Substitutions in a nanobody directed at a Fusobacterium flavodoxin-like protein

The target was a flavodoxin-like domain-containing protein from Fusobacterium, possibly a single domain of it.

Target sequence: MVFLGYPIWHGDLPMAFYTFLDENNLSGKRIVLFSTHEGSGISRTDSAIRNYTKGKVVDNVLSIRGKRVQDSKAVPDVKNWIKTLRDSKTI

Starting nanobody, numbered sequentially along the chain: QVQLVESGGGLVQAGGSLRLSCAASRRTGFILSMAWFRQAPGKEREFVAKIDVLFDTTTYGDSVKGRFTISRDNAEYLVYLQMDSLKPEDTAVYYCAASWIQTDEVPERLYVYWGQGTQVTVSS

This is the structural model for those sequences.
């Protein structure tokens, strides 16, 4: 199982992130996703990562507005998300 | 763009201590692992320590276990490497690195952001 963090820019994944995925084989791994966005929401990037990696992306994905992180307000969101993952025995 | 800046390097006598710091240029939500690597002259870069952001899980290279401690400030994007009982073979350039992935593996290719390095010299 791996946790994967990434930014969403203009409703899409950065090109450097695709290069990272190509260089690091995640096929068949359980992948837990955490992302930041600037207002576009997750923008189906979870489906894109699933298709690109052939990994087993966990359904419970956290996507947080980048401004919340910059303002140091995201810690409770992350803690609640982790609790949800534990309560569902995902982790 | 994320930039990592190391500080705290210097010259220290064998048996001494030194603390390295690594600061990210801004808060990000998507960096999930931070690590220290080092490279001595004529040698390959080697893993020293990592800390995973979500659970604060730490991993150490065999040559530094029990002597080095990695930690981070939960309120800041600051990572520290406390180096105790320093030996001449700890002499190297130390690099801070960061990754989008949290995993048990520590290969250099997982790290996408790198600092410029800080020199540590341990005299006998």
């Amino acid at each position: 199982m791996v946790f994967l963090g990434y930014p969403i820019w203009h409703g899409d994944l950065p090109m450097a992130f695709y290069t990272f995925l190509d260089e690091n084989n995640l096929s068949g791994k359980r992948i837990v996703l955490f992302s930041t966005h600037e207002g576009s929401g997750i923008s189906r990037t979870d489906s894109a990562i699933r298709n690109y990696t052939k990994g087993k992306v966990v359904d419970n994905v956290l996507s947080i507005r980048g401004k919340r992180v910059q303002d140091s307000k995201a810690v409770p969101d992350v803690k609640n998300w982790i609790k949800t993952l534990r309560d569902s025995k995902t982790i | 763009q994320v930039q990592l800046v190391e500080s705290g390097g210097g010259l220290v006598q064998a048996g001494g201590s030194l603390r390295l710091s690594c600061a990210a240029s801004r808060r990000t939500g998507f960096i999930l692992s931070m690590a220290w690597f080092r490279q001595a002259p004529g040698k390959e870069r080697e893993f020293v320590a990592k800390i995973d952001v979500l659970f604060d899980t730490t991993t150490y290279g065999d040559s530094v276990k029990g002597r080095f401690t990695i930690s981070r400030d939960n309120a800041e994007y600051l990572v520290y490497l406390q180096m105790d009982s320093l030996k001449p073979e700890d002499t190297a350039v130390y690099y801070c690195a960061a990754s989008w992935i949290q995993t048990d593996e520590v290969p250099e290719r997982l790290y996408v952001y790198w600092g410029q390095g800080t020199q540590v010299t341990v005299s006998s």

All structures and binding effects were computed, not measured, and may be mistaken.

Mutant 1. Ile101→Tyr + Gln102→Ile altered the binder's CDR3. Ile101 had packed against target Val2, Leu4 and Phe20, while Gln102 lay against target Phe3, their backbones hydrogen-bonded. Carrying this pair, the binder was predicted to interact far more weakly than the starting design, which remained the incumbent. The new residues kept the same partners, so the contacts did not explain the loss, and neither substitution could be singled out.

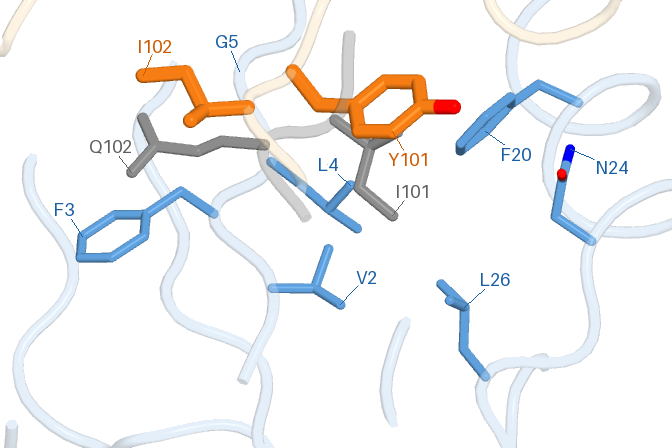
Ile101→Tyr + Gln102→Ile near target Val2, Phe3, Leu4 and Phe20, with old side chains in gray, new ones in orange and target residues in blue. The close-ups each come from a single predicted structure, whose polar contacts are dashed; the description keeps to bonds found in a majority of the models.

Mutant 2. Gly29→Arg added a long, charged side chain in CDR1, where glycine had only grazed target Phe34, Thr36 and Val69. The substitution was expected to weaken the complex and was not kept. Arg29 packed on target Val69 and Gln70, binder Leu54 reached target Trp81, and framework Tyr77 hydrogen-bonded to the target's Gln70 backbone. However, binder Arg27 lost its hydrogen bond to target Ser72, and binder Phe30 and Ile101 lost contact with target Gly5 and Leu4, respectively. Accommodating arginine may have shifted the binder on that strand.

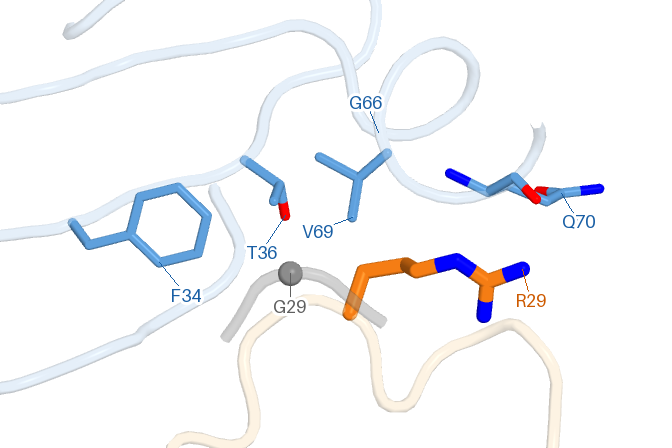
Gly29→Arg with target Phe34, Thr36, Val69 and Gln70.

Mutant 3. Phe30→His + Gln102→Trp changed the CDR1 ring that covered target Gly5, Tyr6 and Pro7, along with the CDR3 residue paired with target Phe3. Predicted binding was impaired, and the incumbent stood. His30 lay against target Pro7 and Trp9 instead. Trp102 packed on target Phe3 and Phe34, and its backbone hydrogen bond moved from Phe3 to Gly5. This suggested a less favorable alignment along the target strand, although either substitution could have been responsible.

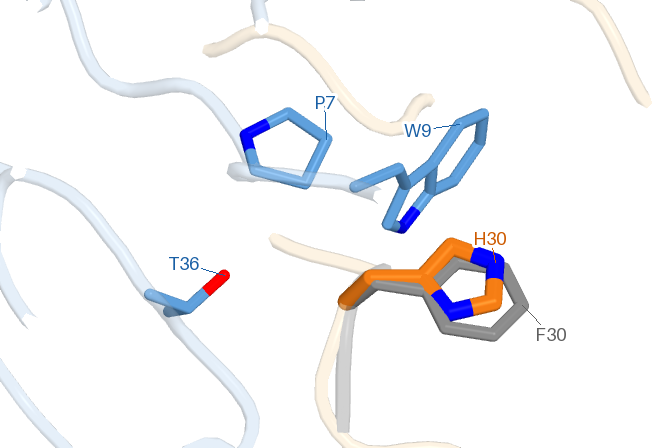
Phe30→His with target Pro7, Trp9 and Thr36, the old binder superimposed on the new pose.

Mutant 4. Val112→Pro replaced a CDR3 residue that rested on Phe20 in a target helix. It strengthened predicted binding, and the mutant became the incumbent. Pro112 still packed on target Phe20, and binder Leu54 gained contact with target Trp81. Binder Phe30 left target Gly5, and the hydrogen bonds from binder Arg27 to target Ser72 and binder Arg109 to target Asn24 disappeared. Proline restricts the backbone, so it may have steadied the loop while preserving a nonpolar surface for the aromatic ring.

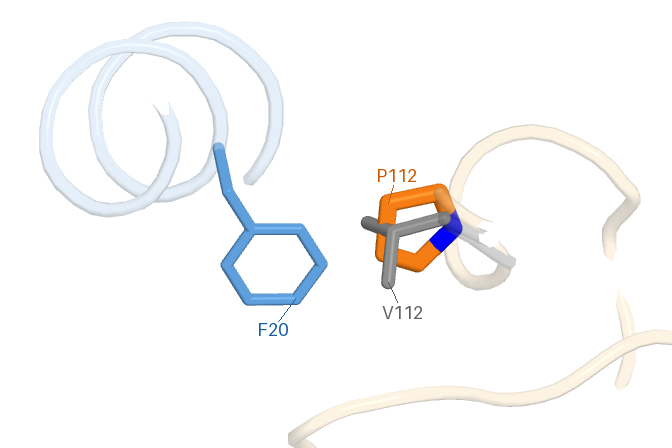
Val112→Pro beside target Phe20.

Mutant 5. Leu32→Phe enlarged a CDR1 side chain that sat against target Phe3, Leu4, Gly5 and Phe34. Once it was introduced, the nanobody became a far weaker binder in the prediction, and the substitution was discarded. Phe32 retained only target Gly5 and Phe34. Binder Leu54, Phe55 and Trp100 also lost their respective contacts with target Trp81, Ile91 and Gly5. The rigid ring probably fitted poorly in space that suited a branched aliphatic chain, displacing its neighbors.

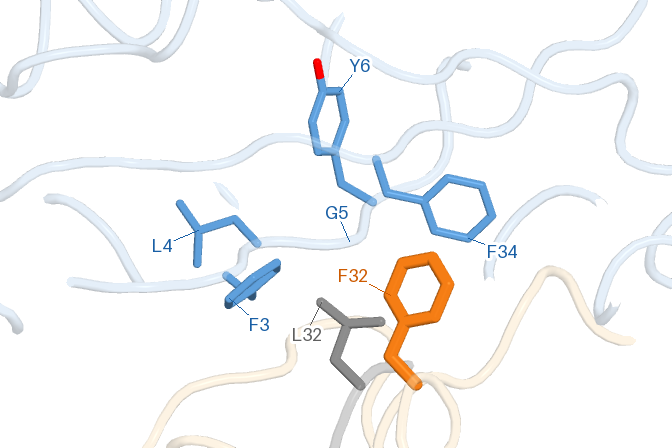
Leu32→Phe with target Phe3, Leu4, Gly5, Tyr6 and Phe34.

Mutant 6. Phe30→Ser + Phe55→Ile removed two aromatic rings. In the incumbent, Phe30 touched target Tyr6 and Pro7, and Phe55 in CDR2 touched target Phe3, Ile82, Arg86 and Ile91. With these substitutions, the modelled interaction was much weaker than the incumbent's, and neither was retained. Ser30 kept the same partners, whereas Ile55 reached only target Ile82. Reduced nonpolar burial was a likely cause, but the two effects could not be separated.

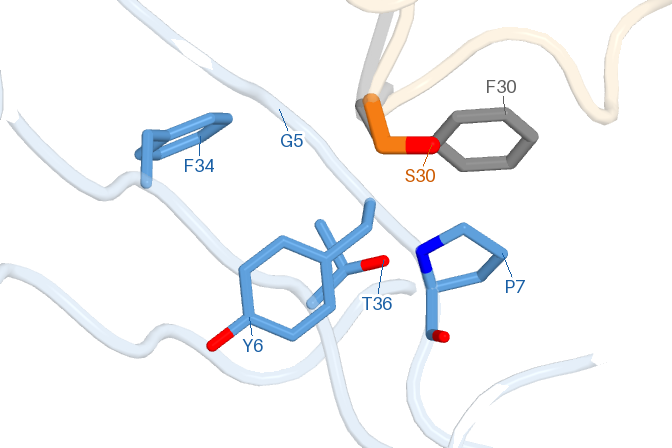
Phe30→Ser with target Gly5, Tyr6, Pro7, Phe34 and Thr36.

Mutant 7. Ser99→Gly removed a small CDR3 side chain that made only marginal contact with target Phe20. The change was expected to weaken the complex greatly and was dropped. Gly99 had no stable target contact. Binder Arg109 regained its hydrogen bond to target Asn24, but binder Pro112 came off target Phe20 and binder Leu54 off target Trp81. Serine may have supported the loop's shape in a way that flexible glycine could not.

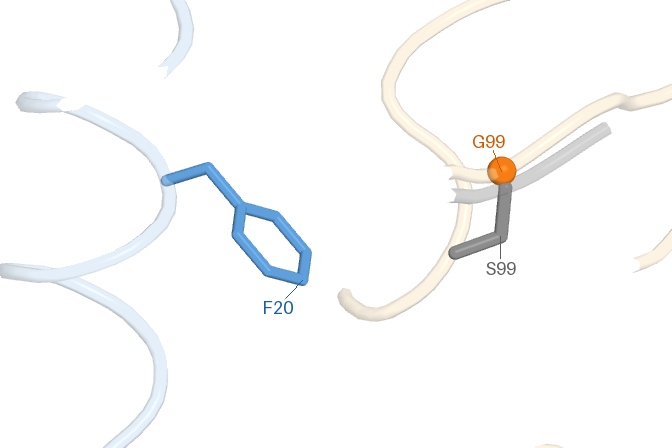
Ser99→Gly near target Phe20.

Mutant 8. Arg26→Tyr + Leu110→Phe placed aromatic residues in CDR1 and CDR3. Arg26 had brushed target Gln70, and Leu110 had packed on target Asn24. In predicted binding, this mutant was severely impaired, leaving the incumbent in place. Tyr26 still only brushed target Gln70, and Phe110 still packed on target Asn24. The rings found no new partners, and the contacts offered no explanation for so large a loss.

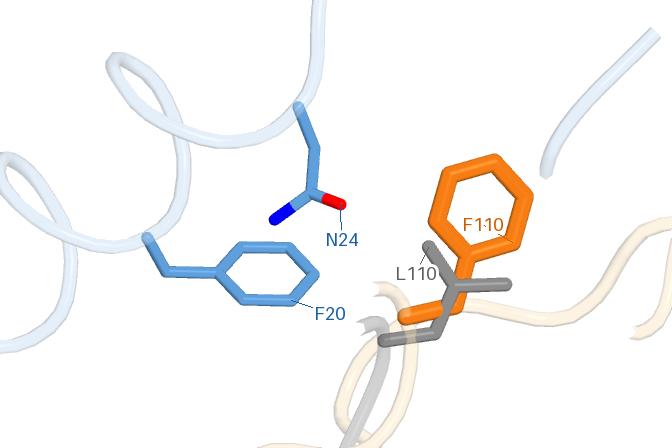
Leu110→Phe with target Phe20 and Asn24.

Mutant 9. Ser99→Asp + Arg109→Lys introduced an acid into CDR3 and exchanged one basic residue for another. Ser99 had lain at the fringe of target Phe20, and Arg109 loosely beside target Phe20, Glu23 and Asn24. The pair sharply weakened computed binding and was not adopted. No reliable binding pose emerged, so new contacts could not be assigned. A charge at position 99 may have disturbed the loop, although a contribution from lysine could not be excluded.

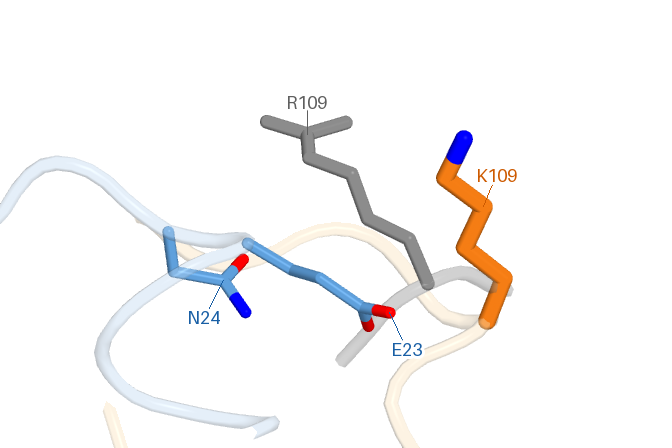
Arg109→Lys with target Glu23 and Asn24.

Mutant 10. Ser99→Ile put a branched, nonpolar side chain at the same site bordering target Phe20. With isoleucine in place, the nanobody was predicted to be a much weaker binder, and serine stayed. Ile99 scarcely reached target Phe20, and, as with glycine, binder Pro112 and Leu54 lost their packing on target Phe20 and Trp81. Smaller and larger replacements thus had similar consequences, suggesting that serine's size and hydroxyl suited the loop's internal structure.

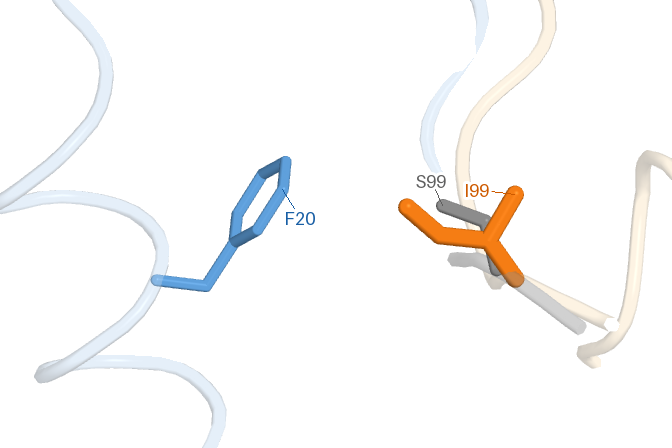
Ser99→Ile near target Phe20.

Mutant 11. Met34→Tyr + Pro107→Gly changed a CDR1 and a CDR3 residue, neither of which had touched the target consistently. Carrying both, the binder formed a stronger predicted interaction than the incumbent and replaced it, with Pro112 retained. Neither new residue made steady target contact. Binder Phe30 regained target Gly5, while binder Leu110 ceased to pack on target Asn24. The benefit was presumably indirect, perhaps through repositioning of the loops, and could not be credited to either substitution alone.

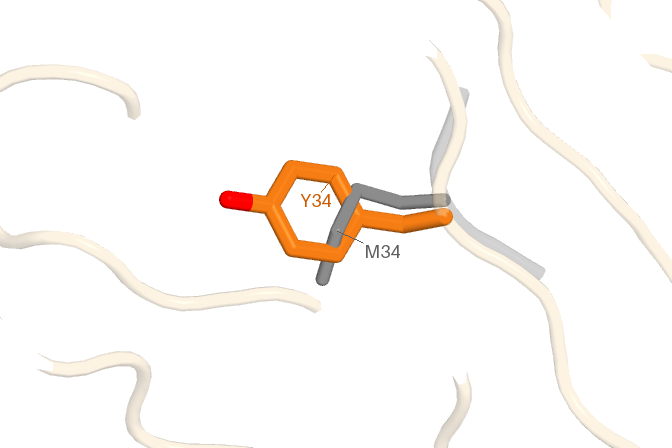
Met34→Tyr, with no target residue close enough to be drawn.

Mutant 12. Glu105→Lys reversed the charge of a CDR3 residue in glancing contact with target Lys29. It was expected to leave the complex about as stable as before and was not carried forward. Lys105 brought a positive charge close to target Lys29 without evident penalty. Solvent may have screened the charges at this edge of the interface.

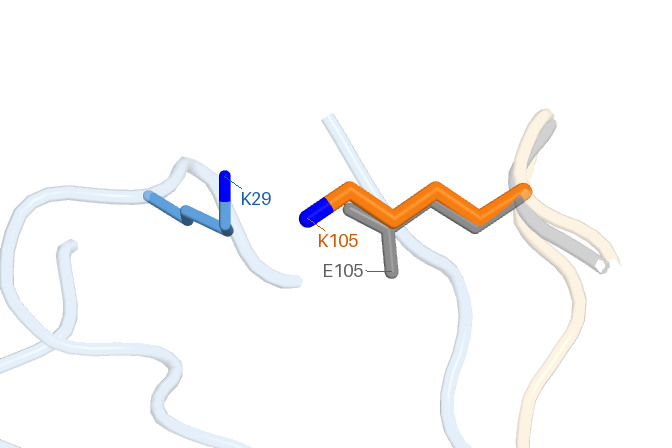
Glu105→Lys near target Lys29.

Mutant 13. Trp100→Met replaced a large CDR3 ring that packed on target Gly5, Tyr6, Ala16, Phe17 and Phe20. The residue also formed a backbone-to-backbone hydrogen bond with target Gly5. Modelled binding was impaired, and tryptophan was kept. Met100 preserved the hydrogen bond and the packing on target Phe17 and Phe20, but lost the rest. Binder Leu32 picked up target Phe34. The slimmer chain apparently could not fill the space between strand and helix as the indole had.

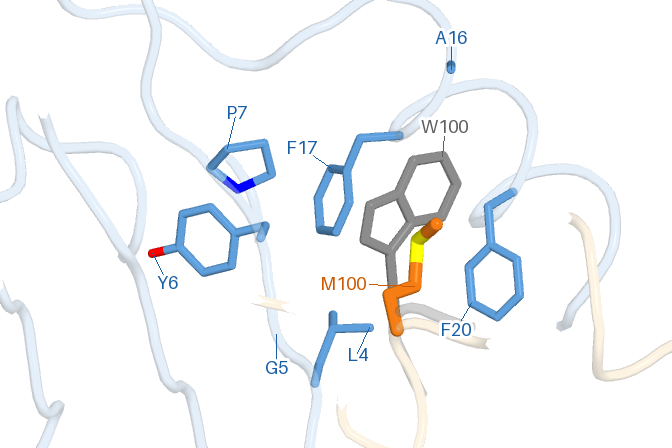
Trp100→Met with target Leu4, Gly5, Tyr6, Pro7, Ala16, Phe17 and Phe20.

Mutant 14. Phe55→Tyr added a hydroxyl to the CDR2 ring, which in the incumbent packed on target Phe3, Ile82 and Ile91. This greatly weakened predicted binding and was rejected. Tyr55 packed on target Ile82 and Arg86 and hydrogen-bonded to Arg86, but left Phe3 and Ile91. Binder Leu54 also lost target Trp81. The hydroxyl probably drew the ring away from its nonpolar seat, a cost that the hydrogen bond did not repay.

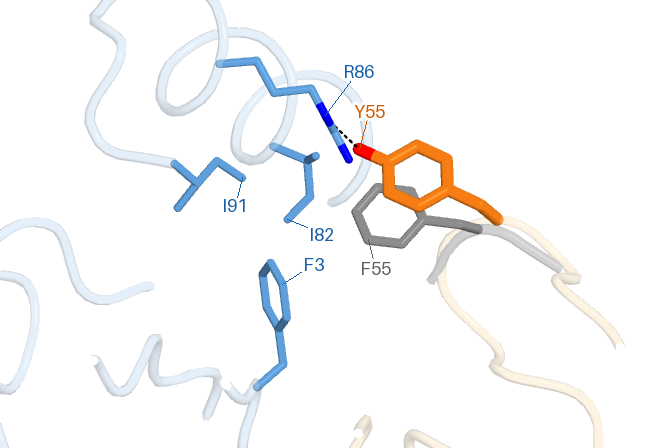
Phe55→Tyr with target Phe3, Ile82, Arg86 and Ile91.

Mutant 15. Leu32→Phe + Phe55→Lys altered both the leucine on target Phe3, Leu4 and Gly5 and the ring on target Phe3, Ile82 and Ile91. With both introduced, the nanobody was computed to bind far more weakly, so the incumbent remained. The complex could not be modelled with confidence. Leu32→Phe had been damaging alone in an earlier background, so lysine's share was unknown, although a charge would be expected to suit this nonpolar patch poorly.

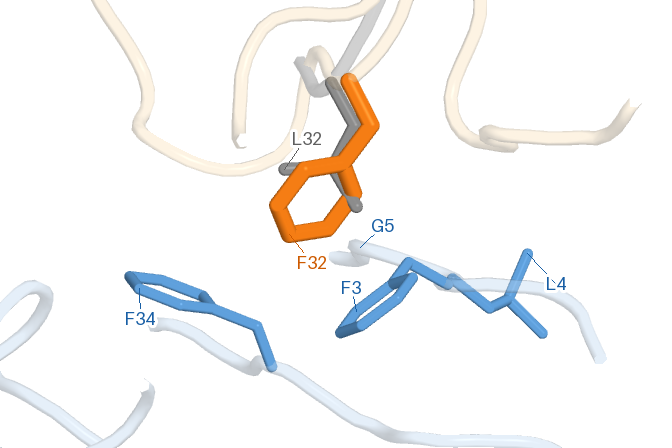
Leu32→Phe with target Phe3, Leu4, Gly5 and Phe34.

Mutant 16. Phe55→Val + Leu110→Asp shortened the side chain on target Phe3, Ile82 and Ile91 and placed an acid where leucine had skimmed target Phe20 and Asn24. The mutant's predicted interaction was far weaker than the incumbent's, and it was set aside. Val55, like Ile55 earlier, reached only target Ile82, while Asp110 remained peripheral. Binder Arg26 also lost its packing on target Gln70, and binder Tyr77 its hydrogen bond to that residue's backbone. Valine was probably too small to span the patch, though aspartate may have contributed.

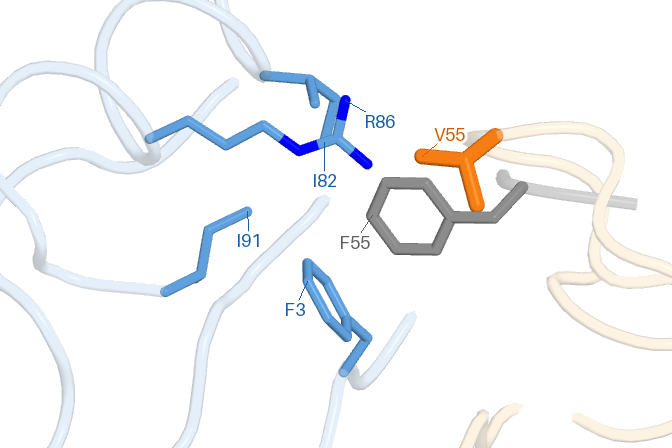
Phe55→Val with target Phe3, Ile82, Arg86 and Ile91.

The best design was mutant 11, which carried Met34→Tyr + Pro107→Gly + Val112→Pro. It was predicted to bind far better than the starting nanobody, and its interface was modelled with confidence.

Final sequence: QVQLVESGGGLVQAGGSLRLSCAASRRTGFILSYAWFRQAPGKEREFVAKIDVLFDTTTYGDSVKGRFTISRDNAEYLVYLQMDSLKPEDTAVYYCAASWIQTDEVGERLYPYWGQGTQVTVSS

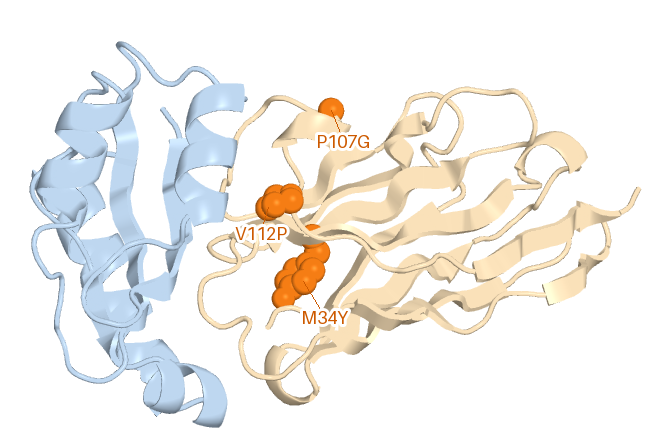
The final complex, with the target in pale blue, the binder in pale orange and the side chains that differ from the start as orange spheres.

Overall, the predictions favored close nonpolar packing around the target strand from Val2 to Pro7, with backbone hydrogen bonds from binder Trp100 to target Gly5 and binder Gln102 to target Phe3. They favored a large aromatic at binder position 100, reaching target Ala16, Phe17 and Phe20; leucine at 32, against the strand; and phenylalanine at 55, spanning target Phe3, Ile82 and Ile91. Binder Phe30, Ile101 and Gln102 appeared worth preserving, although they were changed only in pairs. Binder Leu54 added packing on target Phe3 and Trp81, while binder Arg26 and Tyr77 met target Gln70 and binder Arg109 met target Asn24 at the margins.

The predicted gains came from changes that plausibly shaped the loops: proline at binder position 112, against target Phe20, and Tyr34 together with Gly107. Binder position 105 tolerated charge reversal. The predictions argued against arginine at 29, phenylalanine at 32, methionine at 100, any tested replacement of Ser99 or Phe55, and giving up nonpolar packing at 55 for a hydrogen bond.